# Editing a nanobody against a mycobacterial DUF3060 protein

A phenylalanine, set in a loop among several glycines, was the most distinctive residue of the target site on a DUF3060 domain-containing protein from Mycobacteriaceae. All structures and effects on binding described here were computed rather than measured.

Target sequence: MSRKAWGTALLAGLLTVPFTVAAPNAAAINDDTHIVGTGITQTLDCHNGTLLVNGSGNTITAFGTCWAVTVQGSSNTVIADTIVNDVTAYGFNQTVIFHNGDPALIDVGRQLGLGNRLAKIP

Starting nanobody (VHH) sequence: EVQLVESGGGLVQPGRSLTLSCAASGFTITDYIMGWYRQAPGKQRELVAAIFNGYTKYADSVKGRFTISRDNAKNSIYLQMNSLRPEDTALYYCAAVSLADPSRAYWGQGTQVTVSS

Co-folded model of the target and the binder:
Amino acid sequence: MSRKAWGTALLAGLLTVPFTVAAPNAAAINDDTHIVGTGITQTLDCHNGTLLVNGSGNTITAFGTCWAVTVQGSSNTVIADTIVNDVTAYGFNQTVIFHNGDPALIDVGRQLGLGNRLAKIP
Amino acid sequence: EVQLVESGGGLVQPGRSLTLSCAASGFTITDYIMGWYRQAPGKQRELVAAIFNGYTKYADSVKGRFTISRDNAKNSIYLQMNSLRPEDTALYYCAAVSLADPSRAYWGQGTQVTVSS
Repeated sequence: MSRKAWGTALLAGLLTVPFTVAAPNAAAINDDTHIVGTGITQTLDCHNGTLLVNGSGNTITAFGTCWAVTVQGSSNTVIADTIVNDVTAYGFNQTVIFHNGDPALIDVGRQLGLGNRLAKIP
Repeated sequence: EVQLVESGGGLVQPGRSLTLSCAASGFTITDYIMGWYRQAPGKQRELVAAIFNGYTKYADSVKGRFTISRDNAKNSIYLQMNSLRPEDTALYYCAAVSLADPSRAYWGQGTQVTVSS
């Protein structure tokens, strides 16, 4: 499904270094940014990597360029500047809006009417 | 091969309860978005409830009366329908979408629920 390896699996299979270290070994896992939780509000730079948001009710503002954005759960919102490759949504009532780029928009279960919104905006 | 088999439908009086079951085979339901849909005669099929990783979504018409649940050990989902009304009369379908192949939805054959006085 996702063309990018799931970040959790990559982290588990590649390195023993704790993620709290700002070492390049975590960056060798595709510069992914993982937001995992409930009700997190955060502004960040994707650094040309993948933003993965897993949980519920999170609101993320991503400046700069994201390679991809994946939202998994319920009621997550991502407002991005530029997305290059893809936007993928798994779950319910999630919003990913962005200003620039022409990514593939993949709403898993769109035929099931799950209330996700993936859209380019001015 | 993916199969979804619904059961538990029947004829019930208004105000009563009924539990629908959907047994899945050919896949593990934890890797799927699962849902219940219904279609009454002459109407379009509509979402009743959906479940993914503990997150749920309900149609407004059933909130507070219906509960979707999942039993991973039995590879099944359920729909608990309380305070049934005549307008709940429909053919109820189980549906699934794989996270691995989201272009395809799978549907069961349906189980009839009839609510009449």

Numbering ran sequentially along each chain, without an antibody scheme. In the starting model, binder Ile33 in CDR1 and Ala50, Phe52, Tyr55 and Lys57 in CDR2 gathered around target Phe92. Binder Val97 in CDR3 and framework residues Tyr37 and Trp107 met target Leu112. Each round edited the best design so far, called the reference, and was compared with it.

## Round 1: Ala50Phe

Binder Ala50, which rested against target Phe92, was replaced with phenylalanine. The modelled interface deteriorated sharply, and the starting design remained the reference. The variant could not be placed reliably on the target, possibly because a ring did not fit where a methyl group had been.

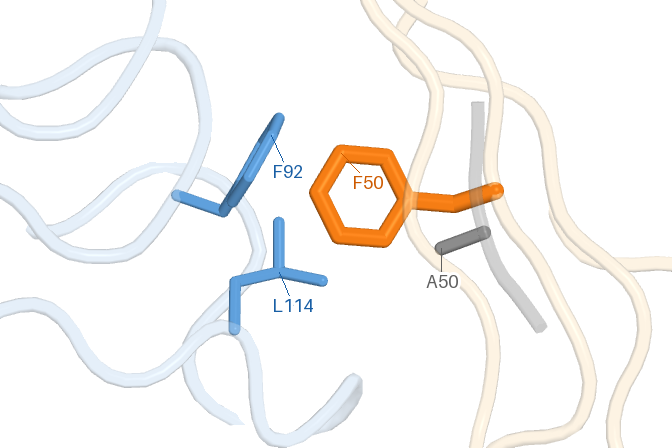
Ala50Phe is shown with the old side chain in gray, the new one in orange, and target Phe92 and Leu114 in blue. Dashes in these pictures mark polar contacts in a single prediction; the discussion ignores those that don't recur across predictions.

## Round 2: Gly54Glu

Glutamate replaced binder Gly54, a CDR2 residue with no persistent target contact. Computed binding went up, and Gly54Glu entered the reference. The glutamate made no lasting contact either, so the contacts did not explain the gain.

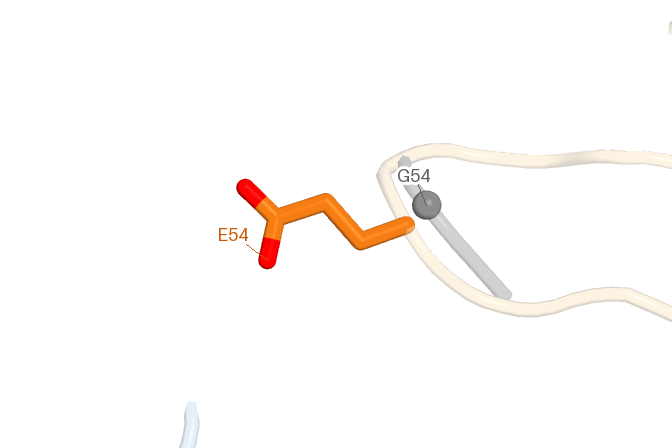
Gly54Glu is shown with the old binder laid onto the new pose and no target residue near enough to draw.

## Round 3: Lys57Trp

Binder Lys57, lying against target Phe92, became tryptophan. Predicted binding was greatly reduced, and the edit was discarded. The indole still touched Phe92, and the backbone of binder Ser103 gained a hydrogen bond to target Gln111. A rigid, neutral ring was probably a poor substitute for a flexible, charged chain.

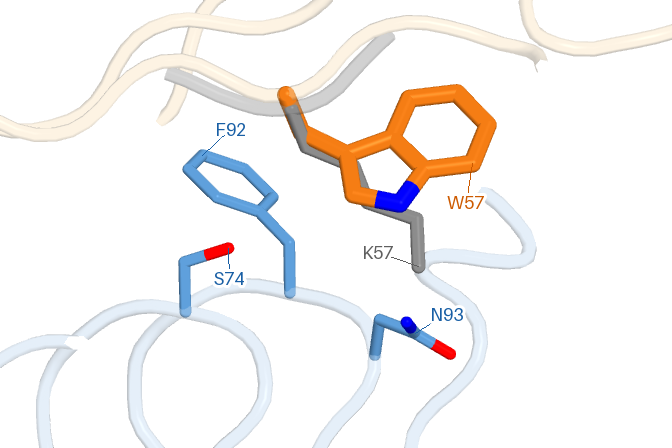
Lys57Trp is overlaid beside target Ser74, Phe92 and Asn93.

## Round 4: Leu99Val

In CDR3, binder Leu99 touched target Gln72 in the reference and was shortened to valine. This was predicted to weaken binding, so leucine stayed. Valine lay against target Tyr90 instead, suggesting that the longer reach of leucine was useful.

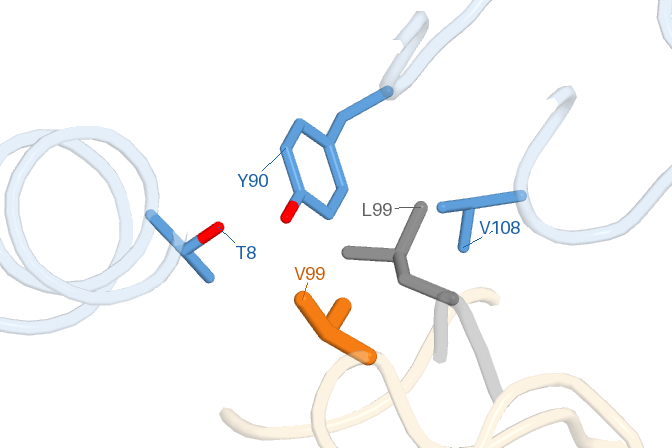
Leu99Val is overlaid near target Thr8, Tyr90 and Val108.

## Round 5: Lys57Arg

Arginine took the place of binder Lys57 beside target Phe92. Computed binding went down, and lysine was retained. Arginine touched target Phe92 and Leu114 and hydrogen-bonded to Asn93, so the contacts alone did not account for the loss. Keeping the charge may have made it less costly than tryptophan, while its broad tip fitted less well than that of lysine.

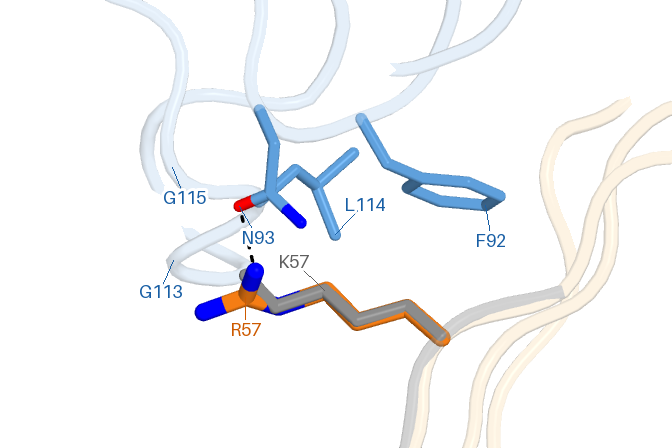
Lys57Arg is overlaid with target Phe92, Asn93 and Gly113 to Gly115.

## Round 6: Ala50Ile

Binder Ala50, only grazing target Phe92 and Leu114 in this reference, was changed to isoleucine. Predicted binding fell steeply, and the edit was dropped. No dependable bound arrangement emerged. The light contact made by alanine apparently did not mean that there was room to fill.

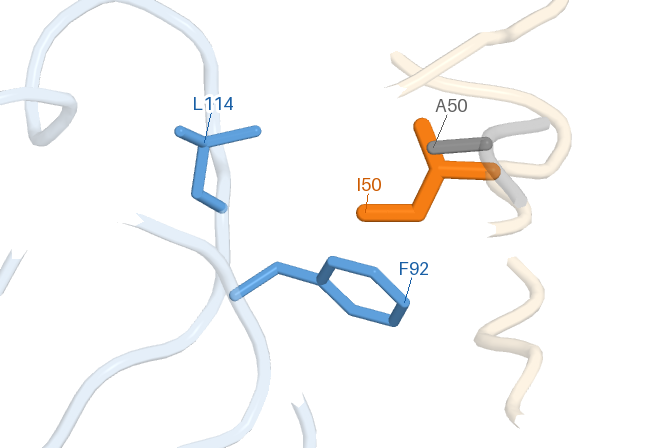
Ala50Ile is shown next to target Phe92 and Leu114.

## Round 7: Phe52Ile

Isoleucine replaced binder Phe52, which contacted target Gly73, Ser74 and Phe92 and hydrogen-bonded through its backbone to Ser74. The modelled interface deteriorated markedly, leaving the reference as it was. Isoleucine kept only the Phe92 contact. A flat ring could probably lie across the small loop residues in a way that a short, branched chain could not.

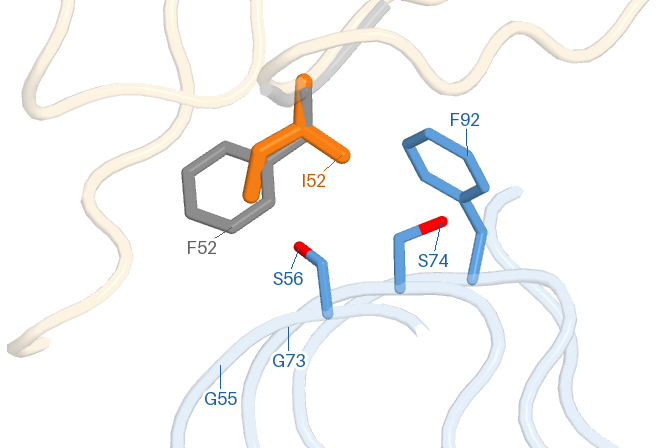
Phe52Ile is shown among target Gly55, Ser56, Gly73, Ser74 and Phe92.

## Round 8: Asn53Thr

Binder Asn53 in CDR2, which touched and hydrogen-bonded to target Ser56, became threonine. Predicted binding was essentially unchanged, and the edit was not adopted. Threonine had no consistent target contact, which implied that the bond to Ser56 had contributed little.

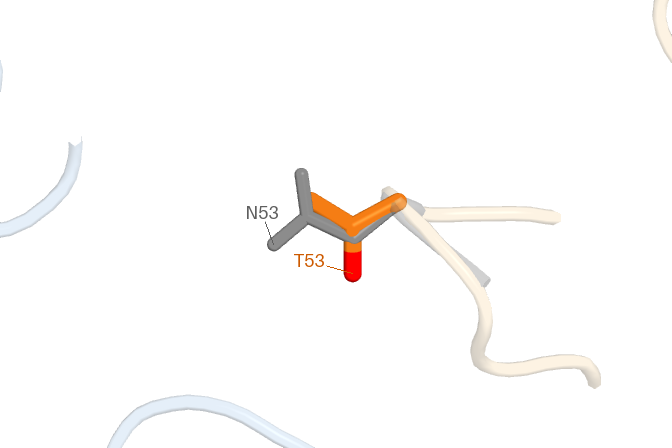
Asn53Thr is overlaid with no target residue close enough to appear.

## Round 9: Ala50Tyr

Tyrosine was substituted for binder Ala50, which lightly brushed target Phe92 and Leu114. Computed binding went down substantially, and alanine stayed. The position of the variant on the target was uncertain, as with phenylalanine and isoleucine, and crowding was again the likely cause.

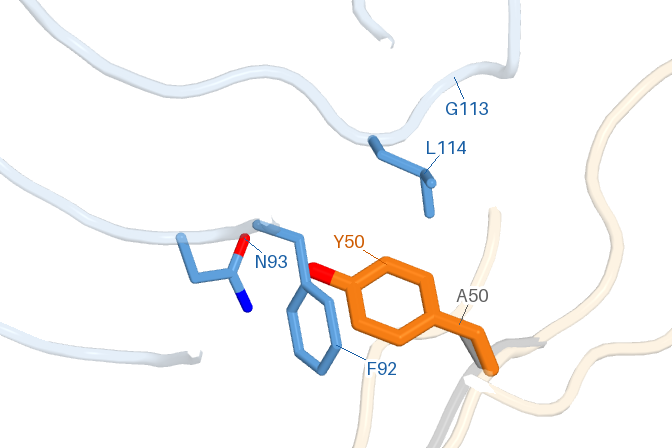
Ala50Tyr is laid onto the earlier pose beside target Phe92, Asn93, Gly113 and Leu114.

## Round 10: Lys57Tyr

Binder Lys57, in contact with target Phe92, was exchanged for tyrosine. The edit was predicted to weaken binding severely and was set aside. Tyrosine touched target Phe92 and Asn93, while binder Leu47 reached target Leu114 and the binder Ser103 backbone bonded to target Gln111. As with tryptophan, the added contacts apparently could not offset the loss of a slender, positive side chain.

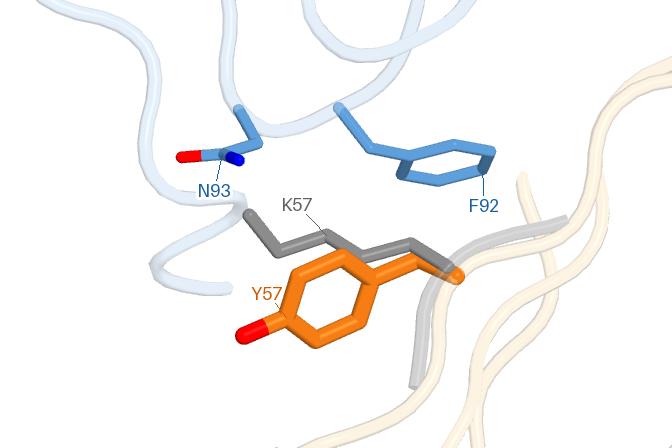
Lys57Tyr is overlaid against target Phe92 and Asn93.

## Round 11: Pro102Gly

Binder Pro102, a CDR3 residue resting on target Val108, became glycine. The modelled interface improved, and the reference now carried Gly54Glu + Pro102Gly. The Val108 contact gave way to a hydrogen bond from the glycine backbone to target Gln111. Removing the proline ring may have freed the loop to settle more favorably.

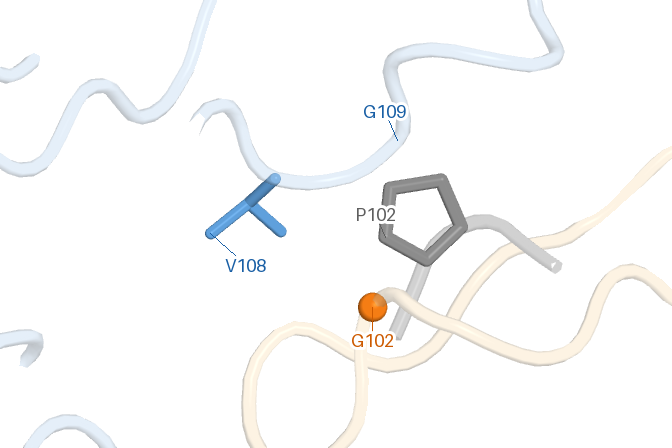
Pro102Gly is overlaid near target Val108 and Gly109.

## Round 12: Phe52Asp

Aspartate replaced binder Phe52, which now lay across target Gln72, Tyr90, Gly91 and Phe92. Predicted binding was much reduced, so phenylalanine was kept. Aspartate touched target Ser74 and Phe92 and hydrogen-bonded to the serine, but binder Ala50 lost its contact with Phe92, as did binder Tyr55 with Ser74. The new bond probably could not repay the cost of putting a charge where a ring had been.

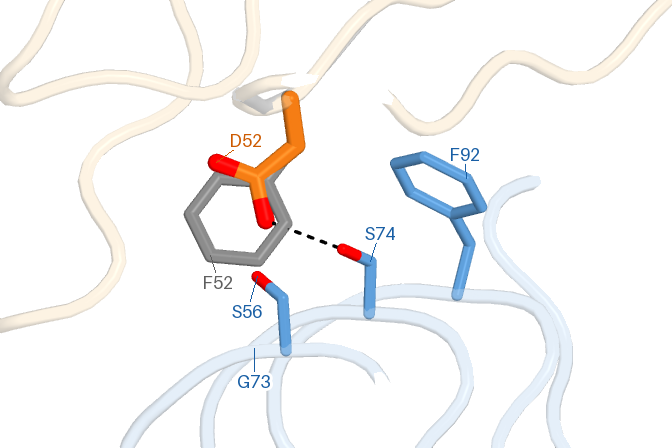
Phe52Asp is overlaid among target Ser56, Gly73, Ser74 and Phe92.

## Round 13: Asn53Arg

Binder Asn53, by now in only marginal contact with target Gln72, was changed to arginine. This was predicted to strengthen binding, and Asn53Arg joined the reference. Arginine hydrogen-bonded to Gln72, and the pose shifted. Target Tyr90 gained a hydrogen bond with the binder Asp31 backbone and a contact with binder Ile33, while binder Val97 reached target Val108. The benefit plausibly came from both the longer polar side chain and the reseating.

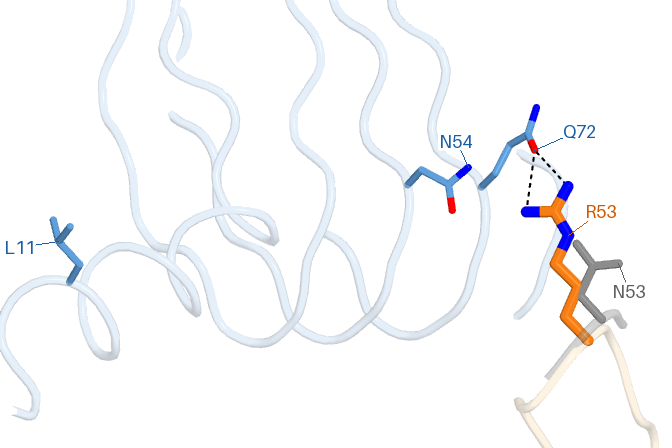
Asn53Arg is shown with target Leu11, Asn54 and Gln72.

## Round 14: Ala50Thr

Threonine replaced binder Ala50 against target Phe92. Computed binding dropped sharply, and the reference stood. Threonine kept that contact, binder Leu99 met target Tyr90, and the binder Gly102 backbone bonded to target Gly109 and Gln111. However, binder Asp31 and Ile33 lost their hold on Tyr90, and binder Phe52 left target Gly73. Even a modest increase in size seemed enough to disturb the surrounding fit.

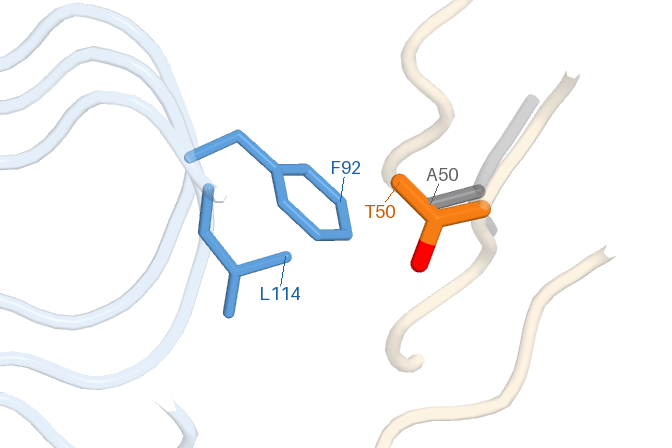
Ala50Thr is shown beside target Phe92 and Leu114.

## Round 15: Phe52Leu

Binder Phe52, spanning target Gly73, Tyr90, Gly91 and Phe92, became leucine. Predicted binding was reduced, and the edit was not kept. Leucine held Tyr90 and Phe92 but missed both glycines. The binder Ser103 backbone gained a bond to target Gln111, while binder Asp31 and Ile33 parted from Tyr90 and binder Arg53 lost its bond to target Gln72. Hydrophobicity without a flat ring appeared insufficient.

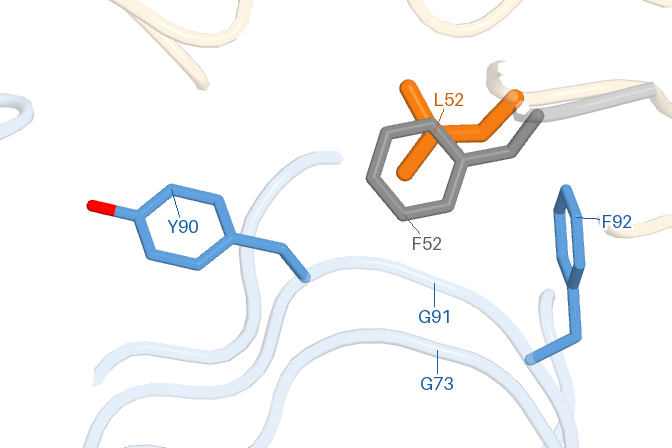
Phe52Leu is shown against target Gly73, Tyr90, Gly91 and Phe92.

## Round 16: Ser103Ile

Binder Ser103 in CDR3, which just skimmed target Val108, was replaced with isoleucine. The modelled interface deteriorated greatly, and serine was retained. Isoleucine settled against Val108, while binder Leu99 left target Thr88 and Val108 for Tyr90. The two binder side chains may have competed for the same hydrophobic patch.

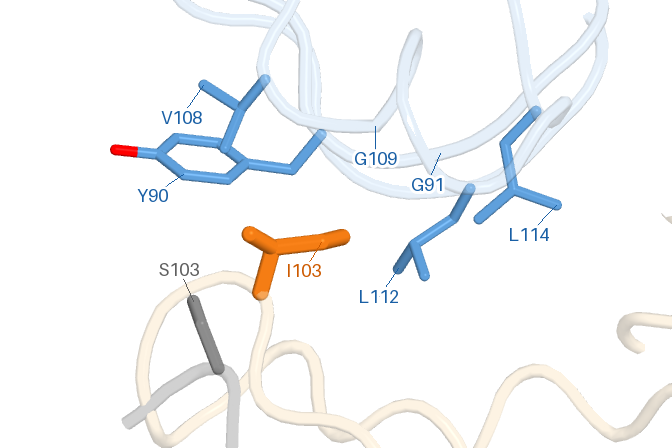
Ser103Ile is overlaid near target Tyr90, Gly91, Val108, Gly109, Leu112 and Leu114.

## Gly54Glu + Pro102Gly + Asn53Arg

The best design carried Gly54Glu + Pro102Gly + Asn53Arg. Its predicted binding was greatly improved over that of the starting nanobody, and its interface was modelled with confidence.

Final sequence: EVQLVESGGGLVQPGRSLTLSCAASGFTITDYIMGWYRQAPGKQRELVAAIFREYTKYADSVKGRFTISRDNAKNSIYLQMNSLRPEDTALYYCAAVSLADGSRAYWGQGTQVTVSS

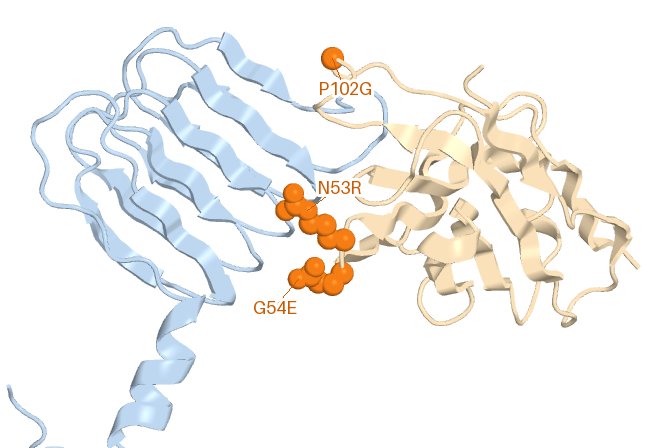
The whole final complex is shown with the target in pale blue, the binder in pale orange, and the side chains changed by Gly54Glu + Pro102Gly + Asn53Arg as orange spheres.

The predictions favored a binder that enclosed target Phe92 with Ile33, Ala50, Phe52, Tyr55 and Lys57. Among the residues tried, position 50 needed the small alanine, position 52 a flat aromatic ring, and position 57 the slim, positive lysine, which in the final model also touched target Leu114 and bonded to Asn93. Binder Tyr37, Val97 and Trp107 formed a second cluster around target Leu112, although these positions, like Ile33 and Tyr55, were never varied.

Around this core, the models preferred arginine at binder position 53, reaching target Gln72, and glutamate at 54, for reasons the contacts left open. In CDR3 they favored glycine at 102, serine at 103, and leucine at 99 against target Thr88 and Val108. They argued against enlarging position 50, removing the ring at 52, placing an aromatic residue or arginine at 57, shortening 99 and adding hydrophobic bulk at 103, even where such edits created new contacts.